A nanobody against the MTTase N-terminal domain

The nanobody covers a mixed surface on its target: a strand with a hydrophobic patch beside it, a polar loop, and helices bearing acidic and basic side chains. The target is the MTTase N-terminal domain of tRNA-2-methylthio-N(6)-dimethylallyladenosine synthase from Desulfitobacterium hafniense. Every structure here, and every gain, loss or tie, is computed rather than measured.

Target sequence: KKVVTLAYGCQMSERDADTLTEISSQKGYVRSQELEQADLIIVNTCCVRESAENKILGKIGELKHLKEANPQLKIAISGCMVQQPGALERLRKRAPHVDIWAGTHNIHEFQRLLEEAEE

Starting nanobody: QVQLVESGGGLVQSGDSLRLSCTASGRFFSKYFVGWYRQAPGKRRELVADITSSGRTNYADSVKGRFTISRDNTKDTVYLQMNSLKPEDTAVYYCNALDHEEIKTYWGKGTQVTVSS

Here is the predicted structure of the unmutated complex.
């Protein structure tokens, strides 16, 4: 299984992205940049302006075609964007193809969420 | 759009060194994560090494201690220094750039590395 982890918004999200990749490797995922062959795509977000949120949601929407090509693909969105007040409700409506939503304050929660999504 | 050109491949003997280069054109290369992948005949393509936009590196276990990835953002180039080459390193080596803002990858066409015993 291959995981591609993206650090969106700022350089600080690179460290969180590396951590999420390591958690995924403990579940048998191999680090990759190959979007087209990914079994898990994690988009880790930094705190972003509202206008940038719409752009990233548009890009996440484009990932639907990858799920059509690989029905086993799981898509996870994590980081500050998910943590903002009211964000989860809004984001779930905008991106129903996303399997995992994880905030920044509970990174080990990601491991549990990944296990649940694999069931 | 980003175009990646690999160079530096060739035929060498076991124990030799080679340095691969991946040069990008037309874009801000410094923001991309860049990786070297390789594919031997009949095998799956595998990660060899990658380097983040901040310069942090990662290596496959099979190449640790022998290969070094580095980047020069003033030249929009990523290097793979391959030392102590083995016949098992024979493969086509591909450069990949990951654009985190556009959520897109770009691939080079590859460069052949052949290591004879």
């Amino acid at each position: 299984k291959k995981v591609v982890t993206l650090a969106y918004g700022c350089q600080m999200s690179e460290r969180d992205a590396d951590t999420l990749t390591e958690i995924s490797s403990q579940k048998g995922y191999v680090r990759s940049q190959e979007l087209e062959q990914a079994d898990l795509i994690i988009v880790n977000t930094c705190c972003v302006r509202e206008s940038a949120e719409n752009k990233i949601l548009g890009k996440i929407g484009e990932l639907k075609h990858l799920k059509e090509a690989n029905p086993q693909l799981k898509i996870a969105i994590s980081g500050c964007m998910v943590q903002q007040p009211g964000a989860l409700e809004r984001l779930r409506k905008r991106a129903p193809h996303v399997d995992i939503w994880a905030g920044t304050h509970n990174i080990h929660e990601f491991q549990r969420l990944l296990e649940e999504a694999e069931e | 759009q980003v175009q990646l050109v690999e160079s530096g491949g060739g035929l060498v003997q076991s124990g030799d060194s080679l340095r691969l280069s991946c040069t990008a054109s037309g874009r801000f290369f410094s923001k991309y994560f860049v990786g070297w992948y390789r594919q031997a005949p009949g095998k799956r393509r595998e990660l060899v090494a990658d380097i983040t936009s901040s310069g942090r590196t990662n290596y496959a276990d099979s190449v640790k201690g022998r290969f070094t990835i580095s980047r020069d953002n003033t030249k929009d180039t990523v290097y793979l220094q391959m030392n102590s080459l083995k016949p098992e390193d024979t493969a086509v080596y591909y450069c990949n750039a990951l654009d985190h803002e556009e959520i897109k990858t770009y691939w080079g066409k590859g460069t052949q590395v052949t290591v004879s015993s």

Residues are numbered sequentially along each chain, not by an antibody scheme. Each trial is built on and compared with the baseline, the best design so far.

The first trial makes F33K in CDR1 and H100Q in CDR3. F33 rests against target E14 and has a backbone hydrogen bond to Q33, while H100 touches target L6 and bonds to the backbone of A7. Should I worry that these mutations will wreck binding?

No, they are predicted to enhance it, and both enter the baseline. K33 keeps the backbone bond and leans on target Q33, despite the like charge of nearby R31. Q100 still holds target L6 and A7 and adds packing and a backbone bond with Y8. A longer grip on the strand may help, though neither mutation is tested alone.

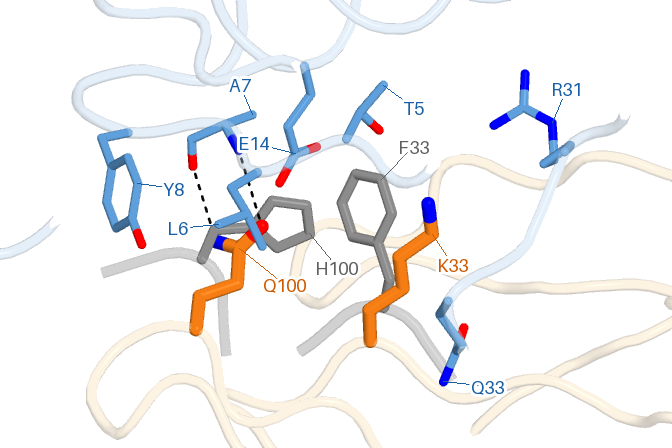
H100Q and F33K, with old side chains in gray, new ones in orange, and target residues including L6, Y8, E14 and Q33 in blue. In every panel, a dashed line is a polar contact in that particular model; only those that persist from model to model count as bonds in the text.

D50E lengthens a CDR2 residue that grazes target R31 and Q33, and L98V shortens a CDR3 residue seated on target L6, Q33 and L35. What word describes the effect on binding?

Decline, and a large predicted one. The model cannot place this variant reliably, so its contacts are unknown. Valine may fit the hydrophobic patch less well than leucine.

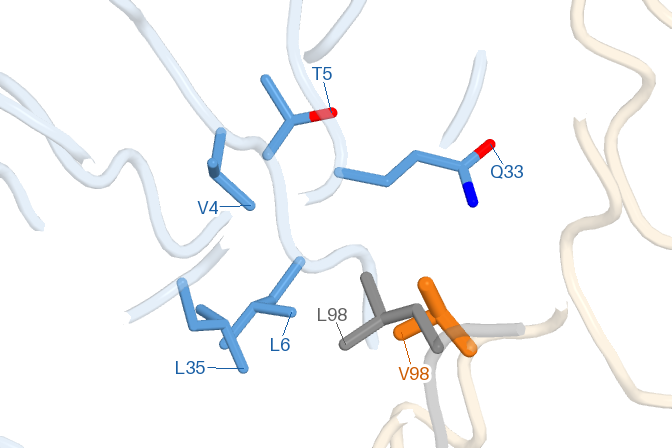
L98V with target L6, Q33 and L35.

R56K replaces a CDR2 arginine that lies along target E14 and R15 and forms a salt bridge with D18. Q100W replaces the glutamine holding target L6, A7 and Y8. True or false: the pair costs some binding?

True, a great deal by prediction, and no dependable pose emerges. Lysine keeps the charge but lacks arginine's flat guanidinium group, and tryptophan may be too bulky beside the strand.

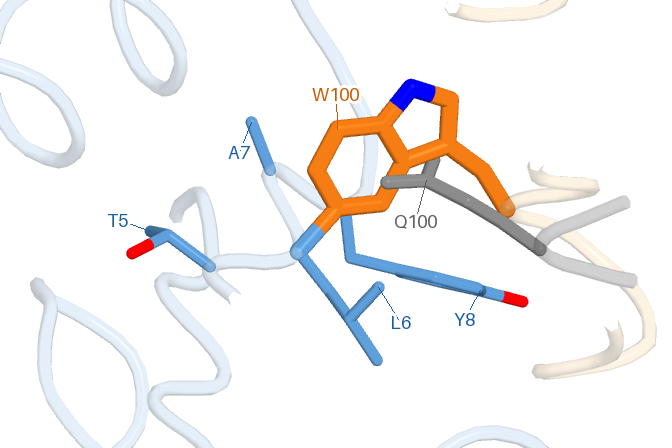
Q100W beside target T5, L6, A7 and Y8.

G35N in CDR1 and S53N in CDR2 alter residues that only brush target Q33 and E14, respectively. Should I expect binding to stay intact or change?

Expect a change, much for the worse. N35 presses against target Q33, while binder K33 and N96 lose their backbone bonds to it and N96 also loses its side-chain bond. New contacts from binder K33 and L47 apparently cannot compensate, suggesting that glycine leaves room the target loop needs.

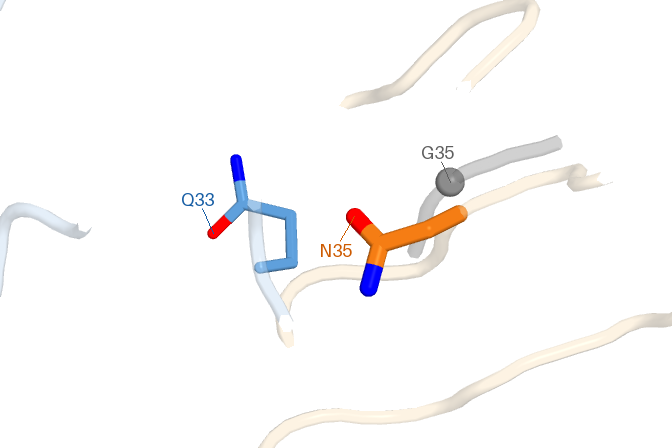
G35N next to target Q33.

R56D reverses the charge paired with target D18, and I103Q changes a CDR3 residue nestled against target L35, K59, E62 and L63. Is binding tightened or loosened?

Greatly loosened, the prediction says, with no trustworthy placement. An aspartate could be repelled by target E14 and D18, and a polar amide is probably a poor partner for the target's leucines.

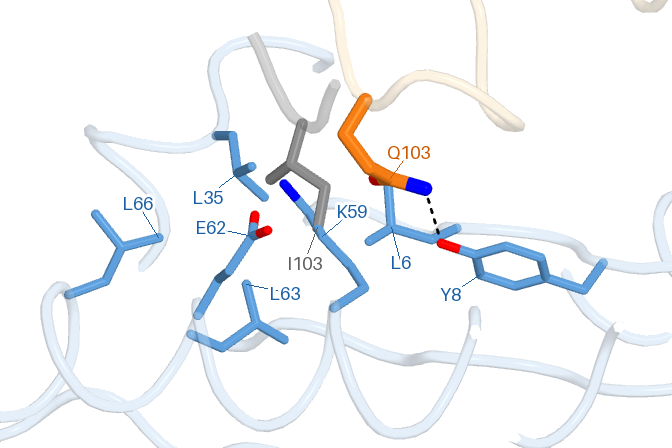
I103Q among target L35, K59, E62 and L63.

In CDR3, N96E replaces a residue that hydrogen-bonds to target Q33 through backbone and side chain, and A97G replaces one that hardly reaches it. Is there reason to fear for binding?

Yes, it is predicted to worsen sharply, and the pose is uncertain. Glutamate lacks asparagine's side-chain hydrogen-bond donor, while glycine may make the base of CDR3 too flexible.

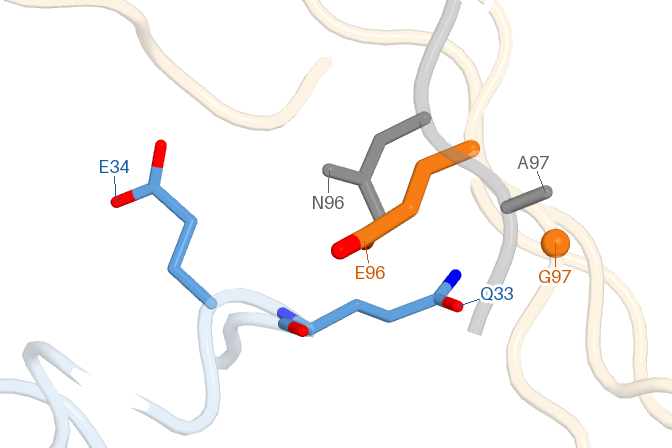
N96E and A97G with target Q33 and E34.

L98A trims the leucine on target L6, Q33 and L35, while I103L reshapes the side chain against target L35, K59, E62 and L63. What happens to binding?

Decline, computed to be steep. Without a reliable pose the cause is a guess, but alanine could leave a gap that a neighboring leucine cannot fill.

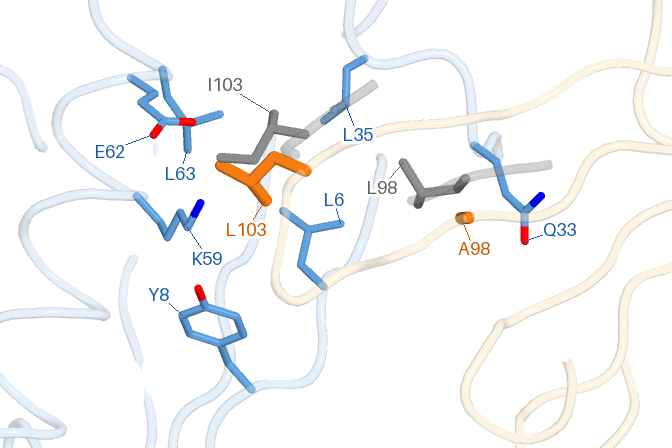
I103L and L98A with target L6, L35, K59 and L63.

V34K changes a CDR1 residue in faint contact with target Q33. E101D shortens a CDR3 glutamate that forms salt bridges with target K55 and K59 and a backbone bond with K59. True or false: some binding is given up?

True, the predicted loss is large. K34 remains marginal to the interface, D101 keeps only the backbone bond, and binder N96 loses its backbone bond to target Q33. Aspartate may be too short to reach the lysines. Position 34 usually faces a nanobody's core, so a charge there could also disturb the fold.

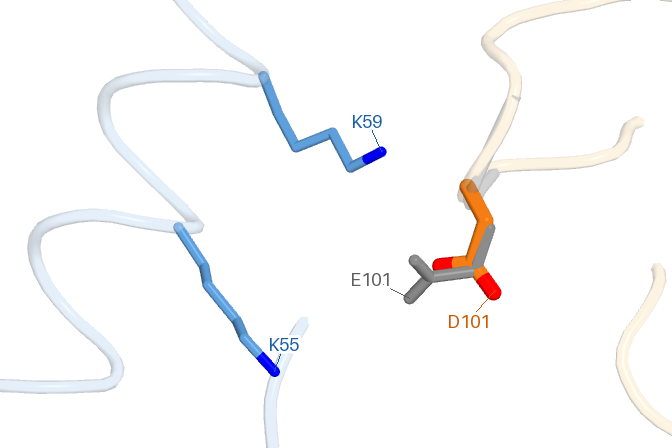
E101D with target K55 and K59.

S53Q enlarges a serine at the fringe of target E14, and N96Y replaces the asparagine bonded to target Q33. Does binding hold steady or shift?

It shifts far downward in the model. Binder Q53 gains nothing, and Y96 touches target Q33 without hydrogen-bonding to it. Binder K33 loses its backbone bond there too, although T105 picks up a bond to the target's backbone. Ring packing seems a poor substitute for the small amide's bonds.

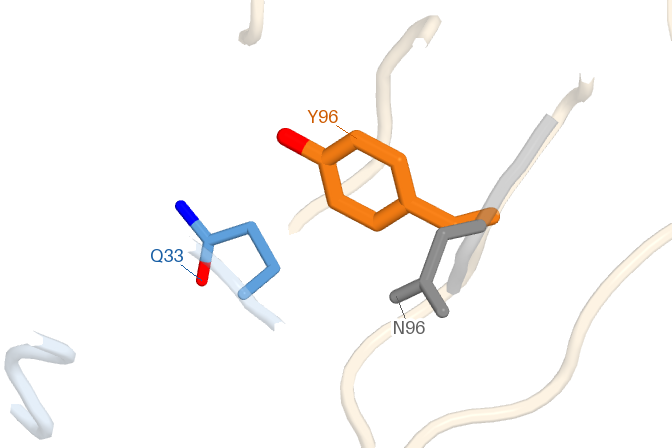
N96Y beside target Q33.

T52Y replaces a CDR2 threonine that touches and hydrogen-bonds to target E14. I103N replaces the isoleucine against target L35, K59, E62 and L63. Is the hold tighter or looser?

Much looser, as modelled, despite new hydrogen bonds from Y52 to target D18 and from N103 to target E62. Y52 lacks the bond to target E14, N103 no longer packs against target K59 or L63, and binder L98 and E101 shed contacts. The added polar bonds apparently do not repay a less well seated CDR3.

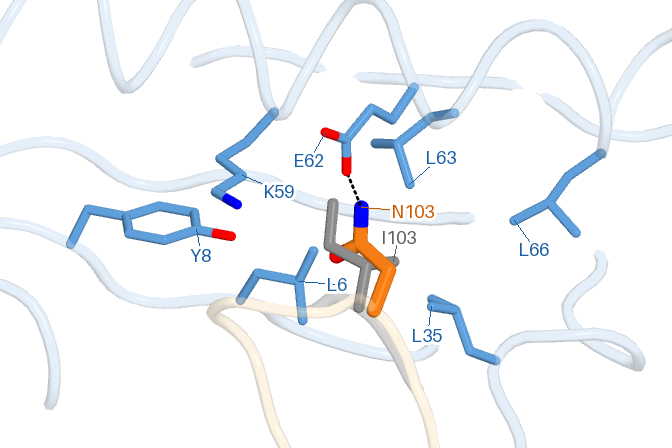
I103N among target L35, K59, E62 and L63.

G35H adds a ring where glycine skims target Q33, and K104V changes a CDR3 residue that scarcely meets target L35. Should I be concerned about binding?

Yes, it is expected to fall heavily, and the model settles on no convincing arrangement. Crowding of the target loop would fit both this result and that of G35N.

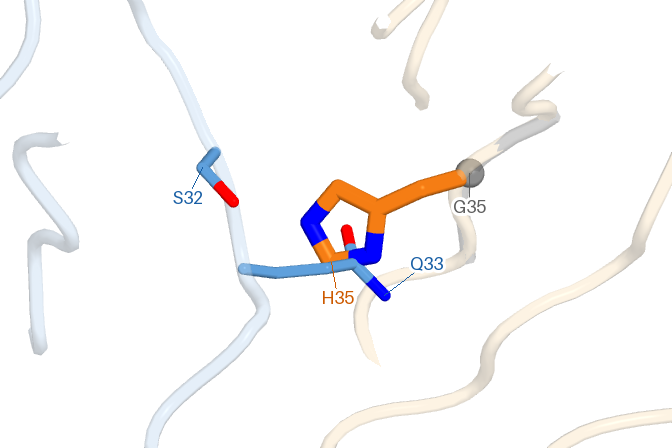
G35H near target S32 and Q33, with the variant laid onto the baseline's pose.

R56N removes the arginine spanning target E14, R15 and D18, while A97I enlarges a residue just within reach of target Q33. Which verdict sums up the effect?

Decline, predicted to be severe. N56 has no stable target contact, and I97 adds little. Binder T52 and S54 lose packing, and N96 loses its backbone bond to target Q33. Together with R56K and R56D, this suggests that arginine's reach, shape and charge all matter, though each replacement comes with a second mutation.

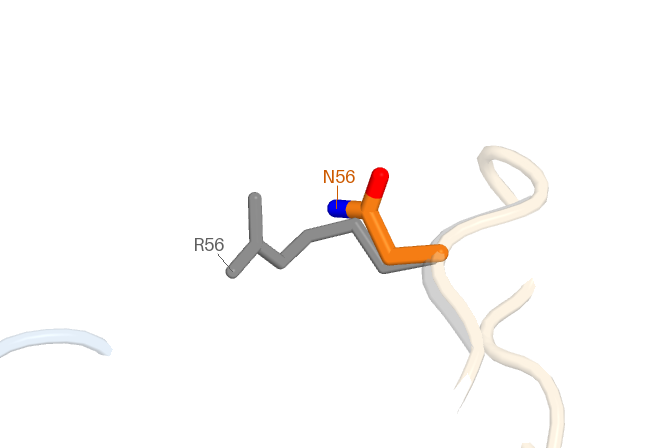
R56N, with the baseline binder laid onto the variant's pose.

G35K puts a long side chain where glycine lightly meets target Q33, and T52P removes the hydroxyl at a position bonded to target E14. True or false: binding suffers?

True, and badly, according to the prediction. No credible pose is found. Lysine may crowd the target loop, and proline could distort CDR2 as well as forfeit the hydrogen bond.

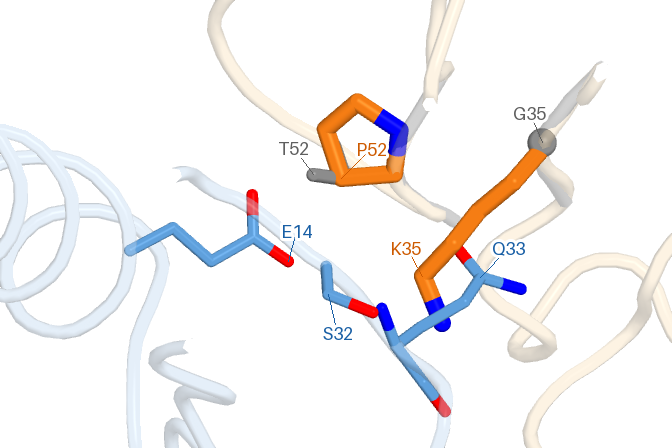
G35K and T52P with target E14, S32 and Q33, the variant laid onto the baseline's pose.

L98M swaps the leucine on target L6, Q33 and L35 for a more flexible chain, and E101K reverses the charge facing target K55 and K59. Is binding preserved or altered?

Altered for the worse, by a clear but not drastic computed margin. M98 touches the same residues as leucine, while K101 keeps its backbone bond to target K59 but has no salt bridges. The charge reversal is therefore the likelier cause.

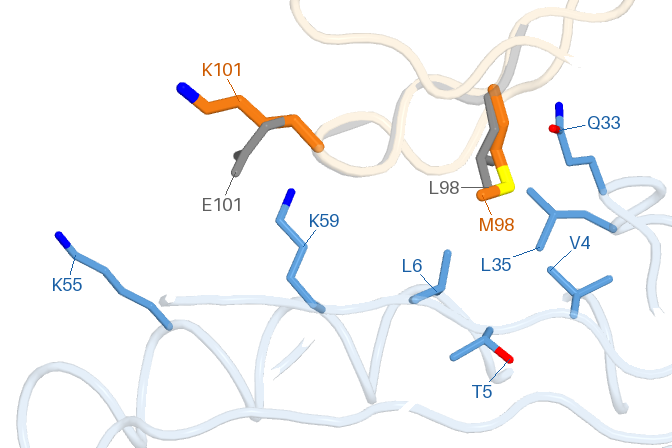
L98M and E101K with target L6, Q33, L35, K55 and K59.

In CDR2, S54R replaces a serine that touches target Q11 and bonds to E14, and N58W replaces an asparagine that touches and bonds to target R31. Does binding tighten or loosen?

It tightens, by the look of the prediction, and both mutations join the baseline. R54 forms a salt bridge with target E14, lies along C10 and Q11, and bonds to the backbone of G9. W58 rests on target R31 without the hydrogen bond. Binder Y37 gains a bond to target S32, while binder L98 leaves target Q33. Arginine's length and charge plausibly suit this acidic site, and aromatic rings often stack well on arginine, so either mutation may contribute.

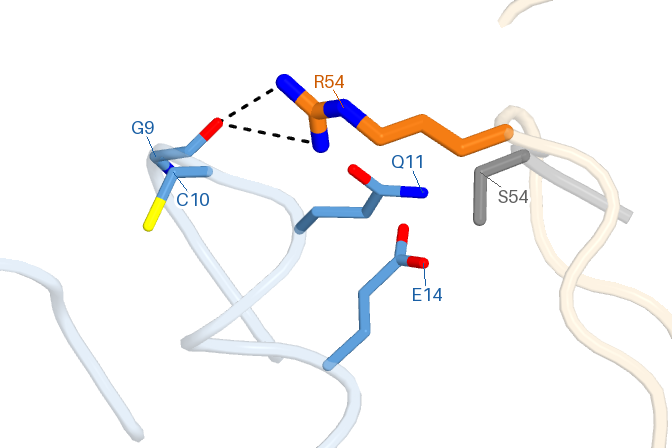
S54R with target G9, C10, Q11 and E14.

R54H replaces that arginine on target G9, C10, Q11 and E14, and W58Y changes the ring on target R31. Need I worry about damage to binding?

No, predicted binding is about the same, and the baseline stays. H54 loses the reach to target G9 and C10 but touches Q11 and hydrogen-bonds to E14, and Y58 still lies against target R31. The salt bridge thus appears dispensable, at least in this pairing.

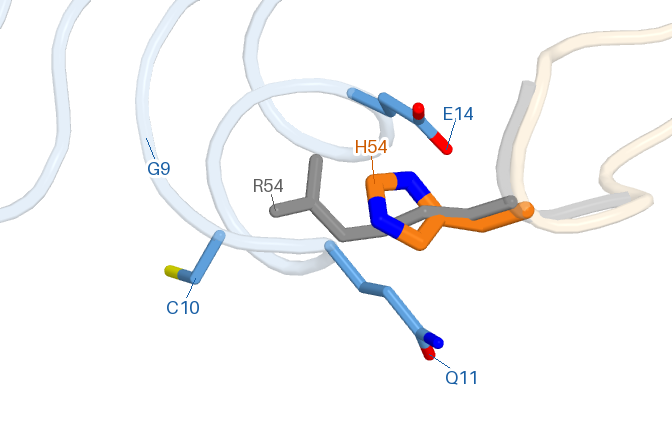
R54H with target G9, C10, Q11 and E14.

W58Y, at the ring on target R31, now comes with E102H, at a CDR3 position that only grazes target E62. What is the consequence?

None, or nearly none, as computed, so the baseline is kept. Y58 covers target R31 and H102 stays peripheral. Contacts around target S32 and Q33 shuffle as in the previous trial. Either aromatic ring seems to serve.

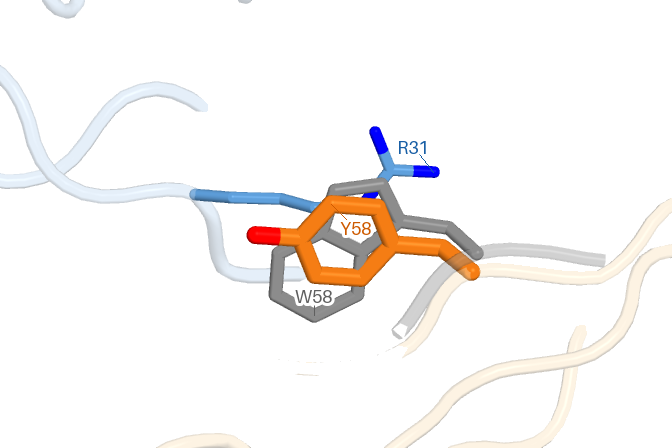
W58Y beside target R31.

V34T makes a residue at the edge of target Q33 more polar, and L98F enlarges the leucine on target L6 and L35. True or false: this takes a toll on binding?

True, a heavy one in the model. T34 remains marginal and F98 touches the same leucines, but binder G35 and N96 lose backbone bonds to target Q33, and binder E101 loses its salt bridge to target K59. The ring may push its neighbors out of position, or threonine may unsettle the core.

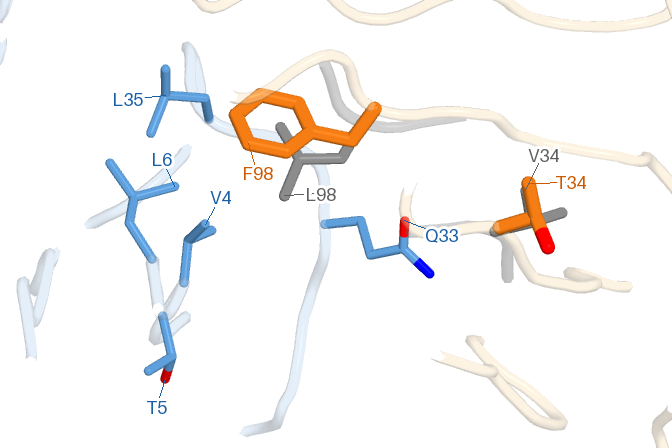
L98F and V34T with target L6, Q33 and L35.

The best design overall carries F33K, S54R, N58W and H100Q. It is predicted to bind far better than the starting nanobody, and its interface is modelled with confidence.

Final sequence: QVQLVESGGGLVQSGDSLRLSCTASGRFFSKYKVGWYRQAPGKRRELVADITSRGRTWYADSVKGRFTISRDNTKDTVYLQMNSLKPEDTAVYYCNALDQEEIKTYWGKGTQVTVSS

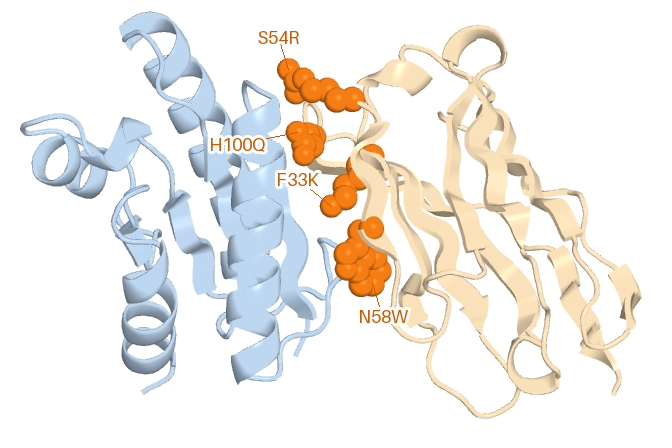
The whole final complex, with the target in pale blue, the binder in pale orange, and side chains that differ from the start as orange spheres.

So what does this target want from a binder? Because mutations come in pairs, preferences at single positions are inferences. Around target Q33, the predictions favor a close, hydrogen-bonded fit from binder G35, Y37 and N96, with no side chain at 35 and a small amide at 96. They favor the aliphatic shapes of binder L98 and I103 against target L6, L35 and L63, a glutamine at binder 100 along the strand, and a glutamate at binder 101 reaching target K59.

In CDR2, they favor hydrogen-bond donors and positive charge facing target E14 and D18: threonine at 52, arginine or histidine at 54, and arginine at 56. Tryptophan or tyrosine at binder 58 suits target R31, and binder 102 seems tolerant. The predictions argue against filling the space at binder 35, putting polar residues at 34 or 103, resizing 98, shortening or reversing the acid at 101, and replacing R56 or N96.